The target is a mobilization protein from Bacteroides, possibly a single domain of it: MIVEGVTFNEERVRNMKKRDFINTHKNVFFLDRPPEEREKTLSSIYDDIASSGAARQKKDDCIL

The starting binder is an antibody Fv: VH: QVQLVQSGAEVKKPGASVKVSCKASGFILRYSLIHWVRQAPGQRLEWMGWILPQVETFIYDAKFQGRVTITRDTSASTAYMELSSLRSEDTAVYYCARLNYDINELDVWGQGTLVTVSS VL: DIVMTQSPDSLAVSLGERATINCKSSQSILYVEKGKYLLAWYQQKPGQPPKLLIYWASDRFSGVPDRFSGSGSGTDFTLTISSLQAEDVAVYYCKQSLLPSTFGGGTKVEIK

Numbering runs sequentially along each chain. Binder residues are marked heavy or light, and all others belong to the target. Every structure and binding change here is a computer prediction, not a measurement.

The site combines a strand (Val6 to Phe8), helical residues including Arg12, His25 and Arg38, and a loop whose Val28, Phe29 and Leu31 offer nonpolar surface. Heavy CDR-H2 lies along the strand and reaches Arg12 and His25, while light CDR-L1 and CDR-L3 meet the loop. Each variant is built on the best design so far, the baseline, which is initially the starting Fv.

The binder bearing heavy F58W and N104Y is predicted to underperform the baseline by a wide margin. Heavy Trp58 keeps the backbone hydrogen bond and packing that phenylalanine makes with Thr7. Heavy Tyr104 rests against Asn27 and Leu31, which asparagine only grazes, and heavy Glu56 stops packing against Asn9. These contacts do not explain so large a drop.

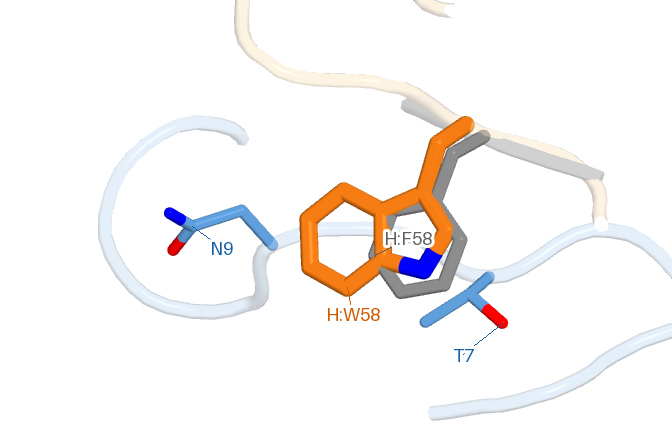
Heavy F58W near Thr7 and Asn9, with the old side chain gray, the new one orange and target residues blue. Each close-up shows one of several predicted models, with close polar atoms joined by dashes; the text goes by what most predictions agree on, which may be fewer bonds.

The predicted verdict on light L30Y with L38A is much worse. Light Leu30 only brushes Leu31 and Asp32, but light Leu38 sits against Leu31. The variant has no reliable docking arrangement. Shortening leucine to alanine plausibly uncovers a hydrophobic contact, though the tyrosine may share the blame.

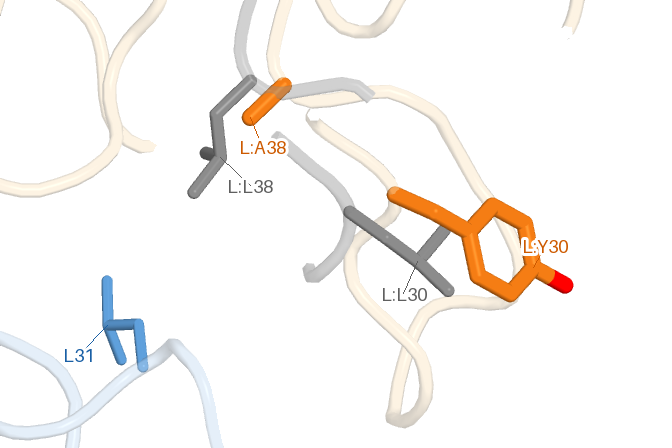
Light L30Y and L38A beside Leu31.

Carrying heavy E56H and T57L and light L98I, the modelled complex appears less stable than the baseline. Heavy His56 hydrogen-bonds to Arg12, but gives up glutamate's salt bridge there and its bond to Asn9. Heavy Leu57 cannot donate threonine's hydrogen bond to His25, and leaves Phe8 and Phe29 for Arg12, Val13, Met16 and Phe21. The binder shifts, breaking the backbone pairing with Thr7, while light Ile98 keeps Asp32 but loses Leu31. The new packing apparently cannot repay these losses.

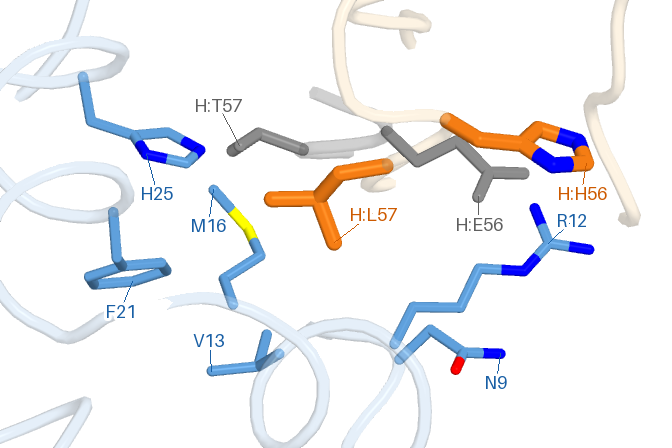
Heavy T57L and E56H with Asn9, Arg12, Val13, Met16, Phe21 and His25, the old binder overlaid on the new pose.

What heavy E56Y and F58V with light L38E do to predicted binding is reduce it sharply. No dependable pose emerges. Tyrosine removes the charge facing Arg12, valine shrinks the side chain on Thr7, and glutamate puts a charge beside nonpolar Leu31. Any of these could be costly.

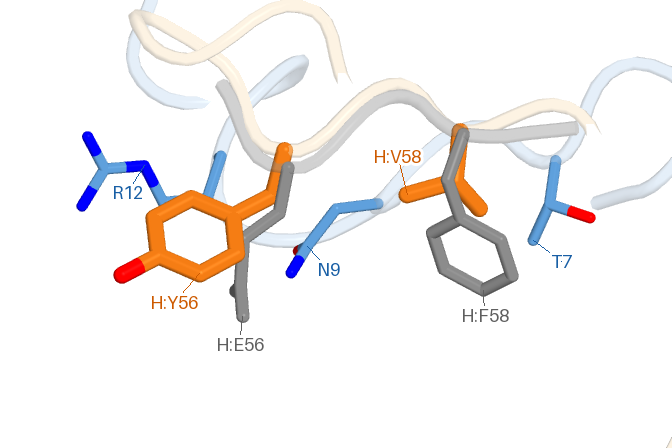
Heavy E56Y and F58V near Thr7, Asn9 and Arg12.

Next come heavy P53V and L99D with light Y37D. Predicted affinity for the target: maintained. Heavy Leu99 only skims Val28, and none of the new residues contacts the target consistently, which may be why two added charges are tolerated. The baseline stays.

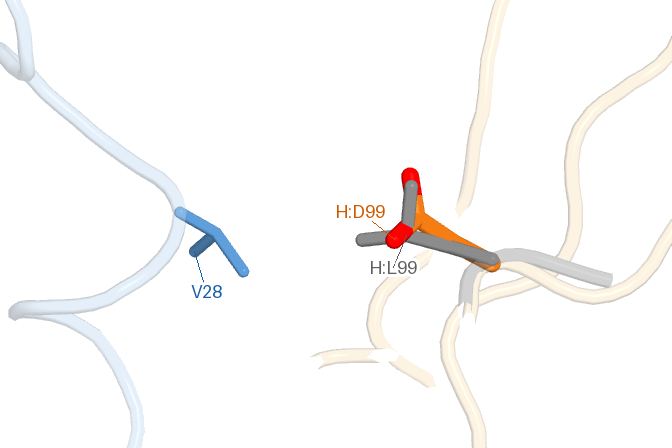
Heavy L99D near Val28.

The variant with heavy F58R and I59T and light E33D is expected to bind less strongly. Heavy Arg58 retains the backbone bond to Thr7 but not the ring's packing, and heavy Thr59 barely reaches Gly5 and Val6, which isoleucine covers. Light Asp33 preserves the salt bridge to Arg38 but no longer packs against it. Thinner packing is a likely cause.

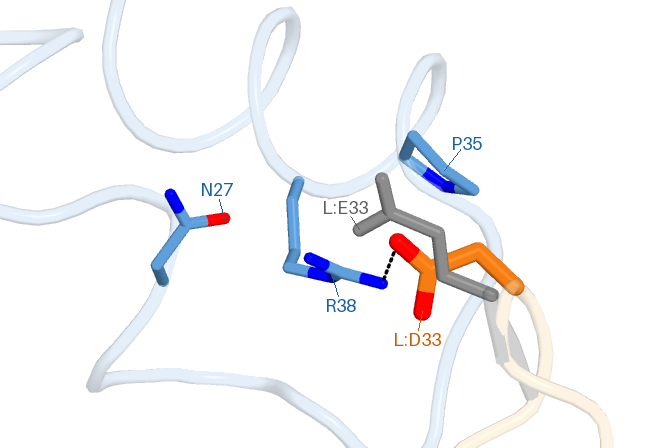
Light E33D with Asn27, Pro35 and Arg38.

The binder bearing heavy L52F, T57K and N104F falls far below the baseline in the prediction. It cannot be placed with confidence. Heavy Thr57 fits among Phe8, His25 and Phe29, a spot that may not accommodate a long, charged lysine. The new rings also add bulk where heavy Leu52 meets Thr24 and heavy Asn104 approaches Asn27 and Leu31.

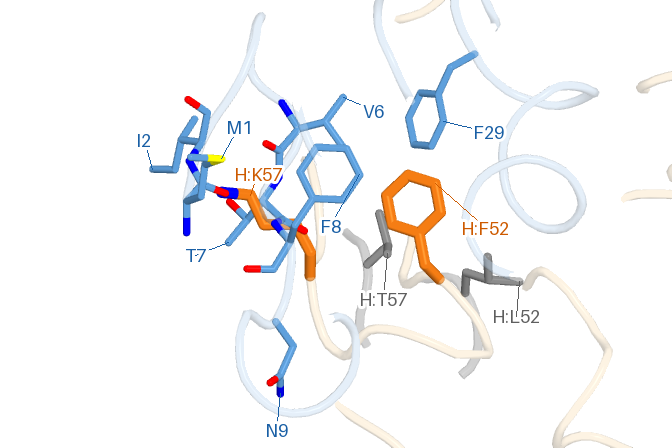
Heavy T57K and L52F overlaid on the earlier pose, with target residues including Phe8 and Phe29.

In a word, the prediction for heavy R30A, L33G and L99H is better. Heavy Gly33 gives up leucine's packing on Val28, and neither heavy Ala30 nor heavy His99 holds a steady contact, so the contacts do not account for the gain. Removing bulk might let the loops settle, but that is conjecture. All three replacements enter the baseline.

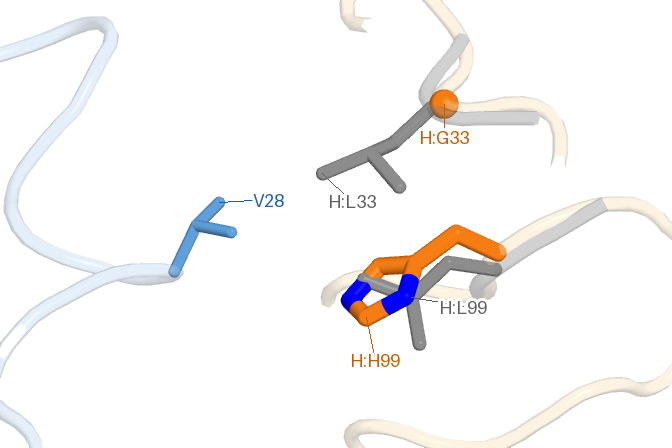
Heavy L33G and L99H near Val28.

Carrying heavy T57A and F58L and light V32D and L38D, the complex is predicted to be far less stable. No trustworthy pose is found. Alanine lacks the hydroxyl that bonds to His25, and leucine replaces the ring on Thr7. The aspartates put charges where light Val32 lies along Asp32 to Pro34 and light Leu38 covers Leu31. Several contacts are at risk together.

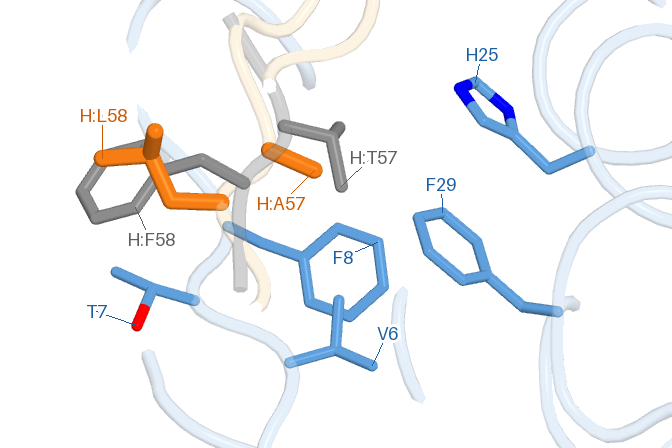
Heavy T57A and F58L with Val6, Thr7, Phe8, His25 and Phe29.

The effect of heavy P53V with light L30F, Y31D and G35Q is to improve predicted binding. Light Asp31 trades tyrosine's packing on Leu31 for a salt bridge to Arg38, a plausible source of the gain. Light Phe30 merely brushes Leu31, and the other two make no lasting contact. Meanwhile heavy Leu52 gains His25, and light Val32 loses its backbone bond to Leu31 and some packing. All four replacements are carried forward.

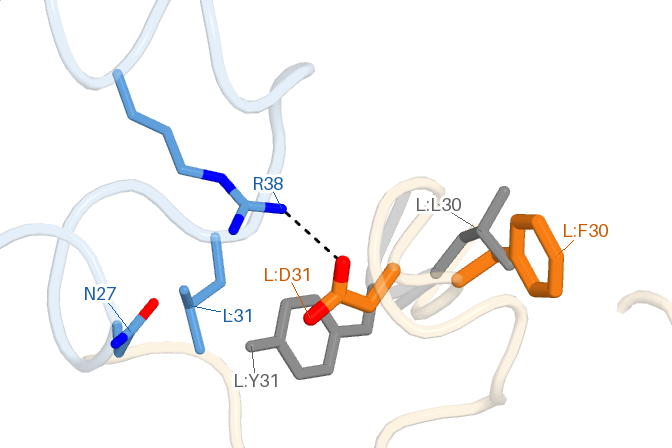
Light Y31D and L30F with Asn27, Leu31 and Arg38.

Now take heavy L52F, T57R and Y101E with light L98Y. Predicted affinity: greatly worsened. The binder's position becomes uncertain. Arginine and phenylalanine may crowd His25 and Phe29, glutamate replaces the ring against Val28, and tyrosine enlarges the side chain on Leu31 and Asp32. Their effects cannot be separated.

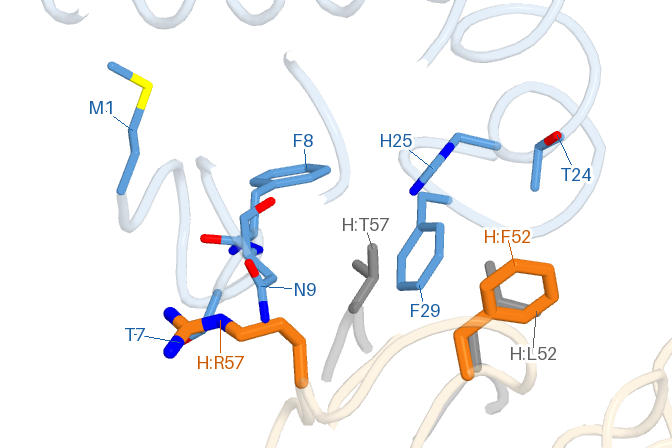
Heavy T57R and L52F overlaid on the earlier pose, with target residues including Phe8, Thr24, His25 and Phe29.

The variant with heavy I59T and light L38F, L98I and L99A probably binds as strongly as the baseline, by the model's estimate. Light Phe38 and light Ile98 both keep nonpolar contact with Leu31, though the latter lets go of Asp32. Heavy Thr59 loosens from Gly5, Val6 and Phe29, and light Ala99 loses Phe29. These contacts seem dispensable here, unless the new ring compensates. Nothing is adopted.

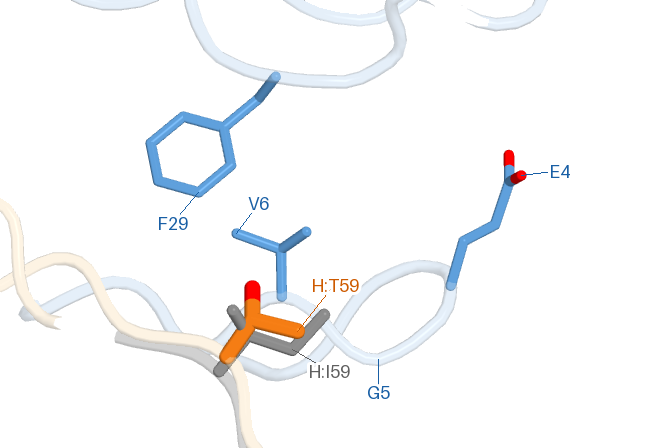
Heavy I59T with Glu4, Gly5, Val6 and Phe29.

The binder bearing heavy N104H and light D31Y is predicted to underperform the baseline. Heavy Asn104 by now hydrogen-bonds to the Asn27 backbone; histidine keeps that bond and adds packing on Leu31. Light Tyr31 returns to Leu31 and forfeits the Arg38 salt bridge. This supports a preference for aspartate at light 31, although the histidine may also matter.

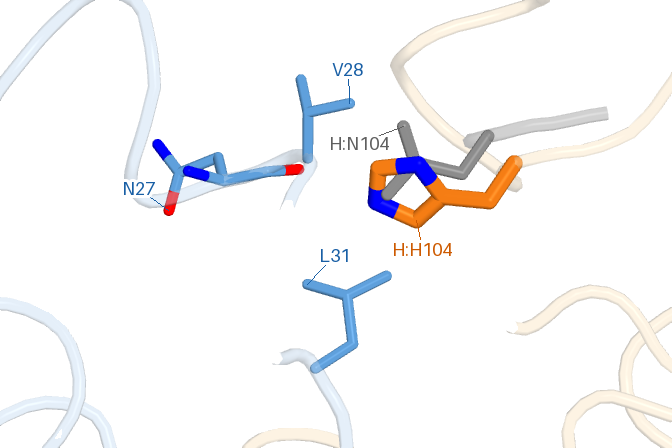
Heavy N104H with Asn27, Val28 and Leu31.

For heavy T57L and N104R with light L99F, the computed verdict is much worse. Heavy Leu57 touches His25 without a hydrogen bond, and heavy Arg104 exchanges the Asn27 bond for contact with Leu31. Light Phe99 adds Val28 to its Phe29 contact. As in the earlier T57L variant, the binder shifts and loses its bonds to Thr7 and Asn9, suggesting that heavy Thr57 helps hold the loop in register.

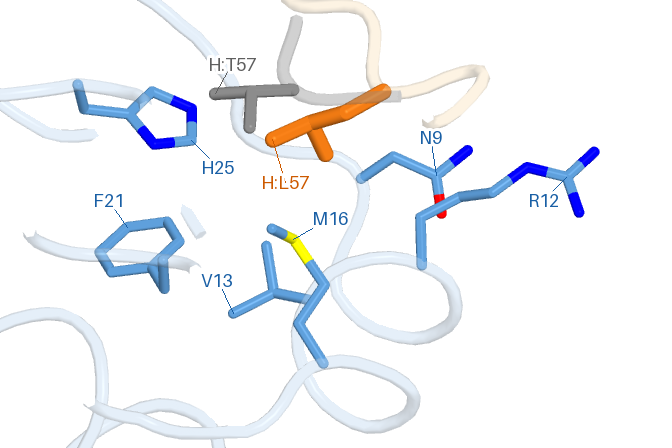
Heavy T57L with Asn9, Arg12, Val13, Met16, Phe21 and His25, the old binder overlaid on the new pose.

Carrying heavy Q54E and light P100T, the modelled complex appears more stable than the baseline. Heavy Glu54, like glutamine, hardly touches Arg12, and light Thr100 has no steady contact. Light Leu99 gains Phe30 and Asp32, perhaps because replacing the adjacent proline frees the loop. Yet the salt bridges from heavy Glu56 to Arg12 and light Glu33 to Arg38 disappear, so the contacts explain the gain only partly. Both replacements are kept.

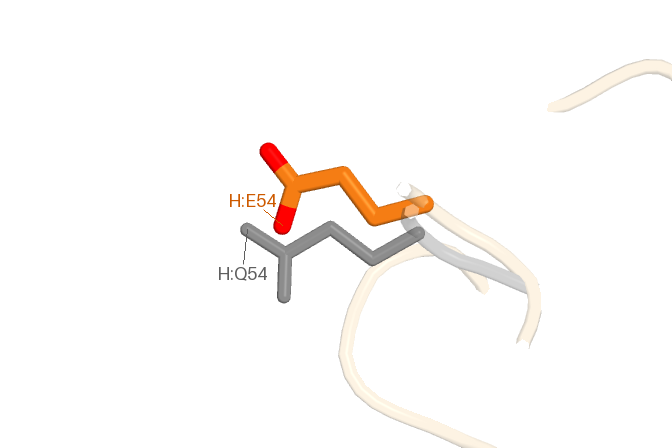
Heavy Q54E, with no target residue close enough to draw.

What light S97N and L99M do to predicted binding is essentially nothing. Light Asn97 grazes Leu31 as serine does, and light Met99, similar to leucine in size and hydrophobicity, covers the same Phe30 and Asp32. The baseline is unchanged.

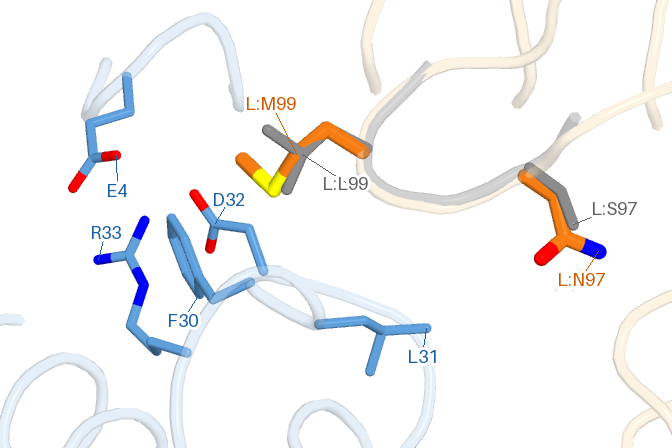
Light L99M and S97N with Glu4, Phe30, Leu31, Asp32 and Arg33.

Consider heavy I59P and N104V. Predicted affinity: greatly worsened. The model offers no convincing pose. Proline replaces the isoleucine on Gly5 and Val6 and may distort the backbone next to the Thr7 pairing, while valine cannot make asparagine's side-chain bond to Asn27.

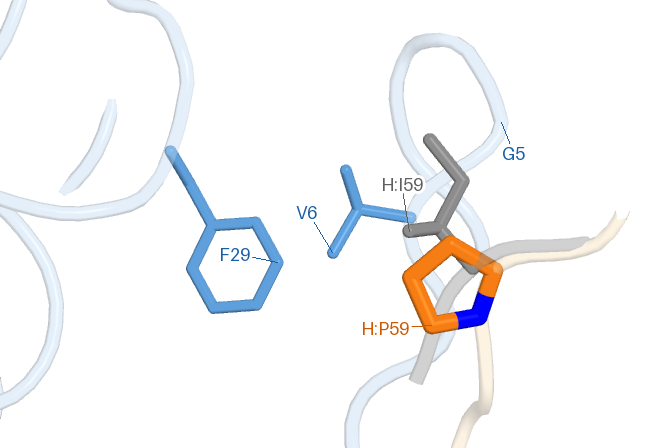
Heavy I59P overlaid on the earlier pose, with Gly5, Val6 and Phe29.

The best design carries heavy R30A, L33G, P53V, Q54E and L99H and light L30F, Y31D, G35Q and P100T. Its interface is confidently modelled, and it is predicted to bind far better than the start: VH: QVQLVQSGAEVKKPGASVKVSCKASGFILAYSGIHWVRQAPGQRLEWMGWILVEVETFIYDAKFQGRVTITRDTSASTAYMELSSLRSEDTAVYYCARHNYDINELDVWGQGTLVTVSS VL: DIVMTQSPDSLAVSLGERATINCKSSQSIFDVEKQKYLLAWYQQKPGQPPKLLIYWASDRFSGVPDRFSGSGSGTDFTLTISSLQAEDVAVYYCKQSLLTSTFGGGTKVEIK

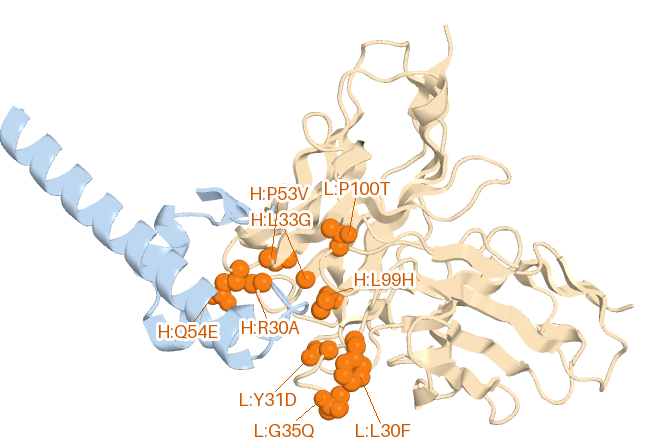
The final complex, target pale blue and binder pale orange, with changed side chains as orange spheres.

For this target, the predictions favor an intact CDR-H2 core: heavy Glu56 bonding to Asn9, a small hydroxyl-bearing heavy Thr57 at His25, and heavy Phe58 paired with Thr7. They favor heavy Asn104 against the Asn27 backbone and an acidic light 31 facing Arg38. Nonpolar side chains suit the target's loop, with heavy Trp50, Leu52 and Tyr101 on Val28 and Phe29, and light 38 and 98 on Leu31. Light 99 accepts methionine or, in one combination, alanine.

The predictions disfavor long or charged residues at heavy 57, larger or purely nonpolar ones at heavy 104, proline at heavy 59, and small or acidic ones at light 38. Because replacements always come in groups, these preferences are inferences. The predicted gains all leave the core residues in place and change those around them.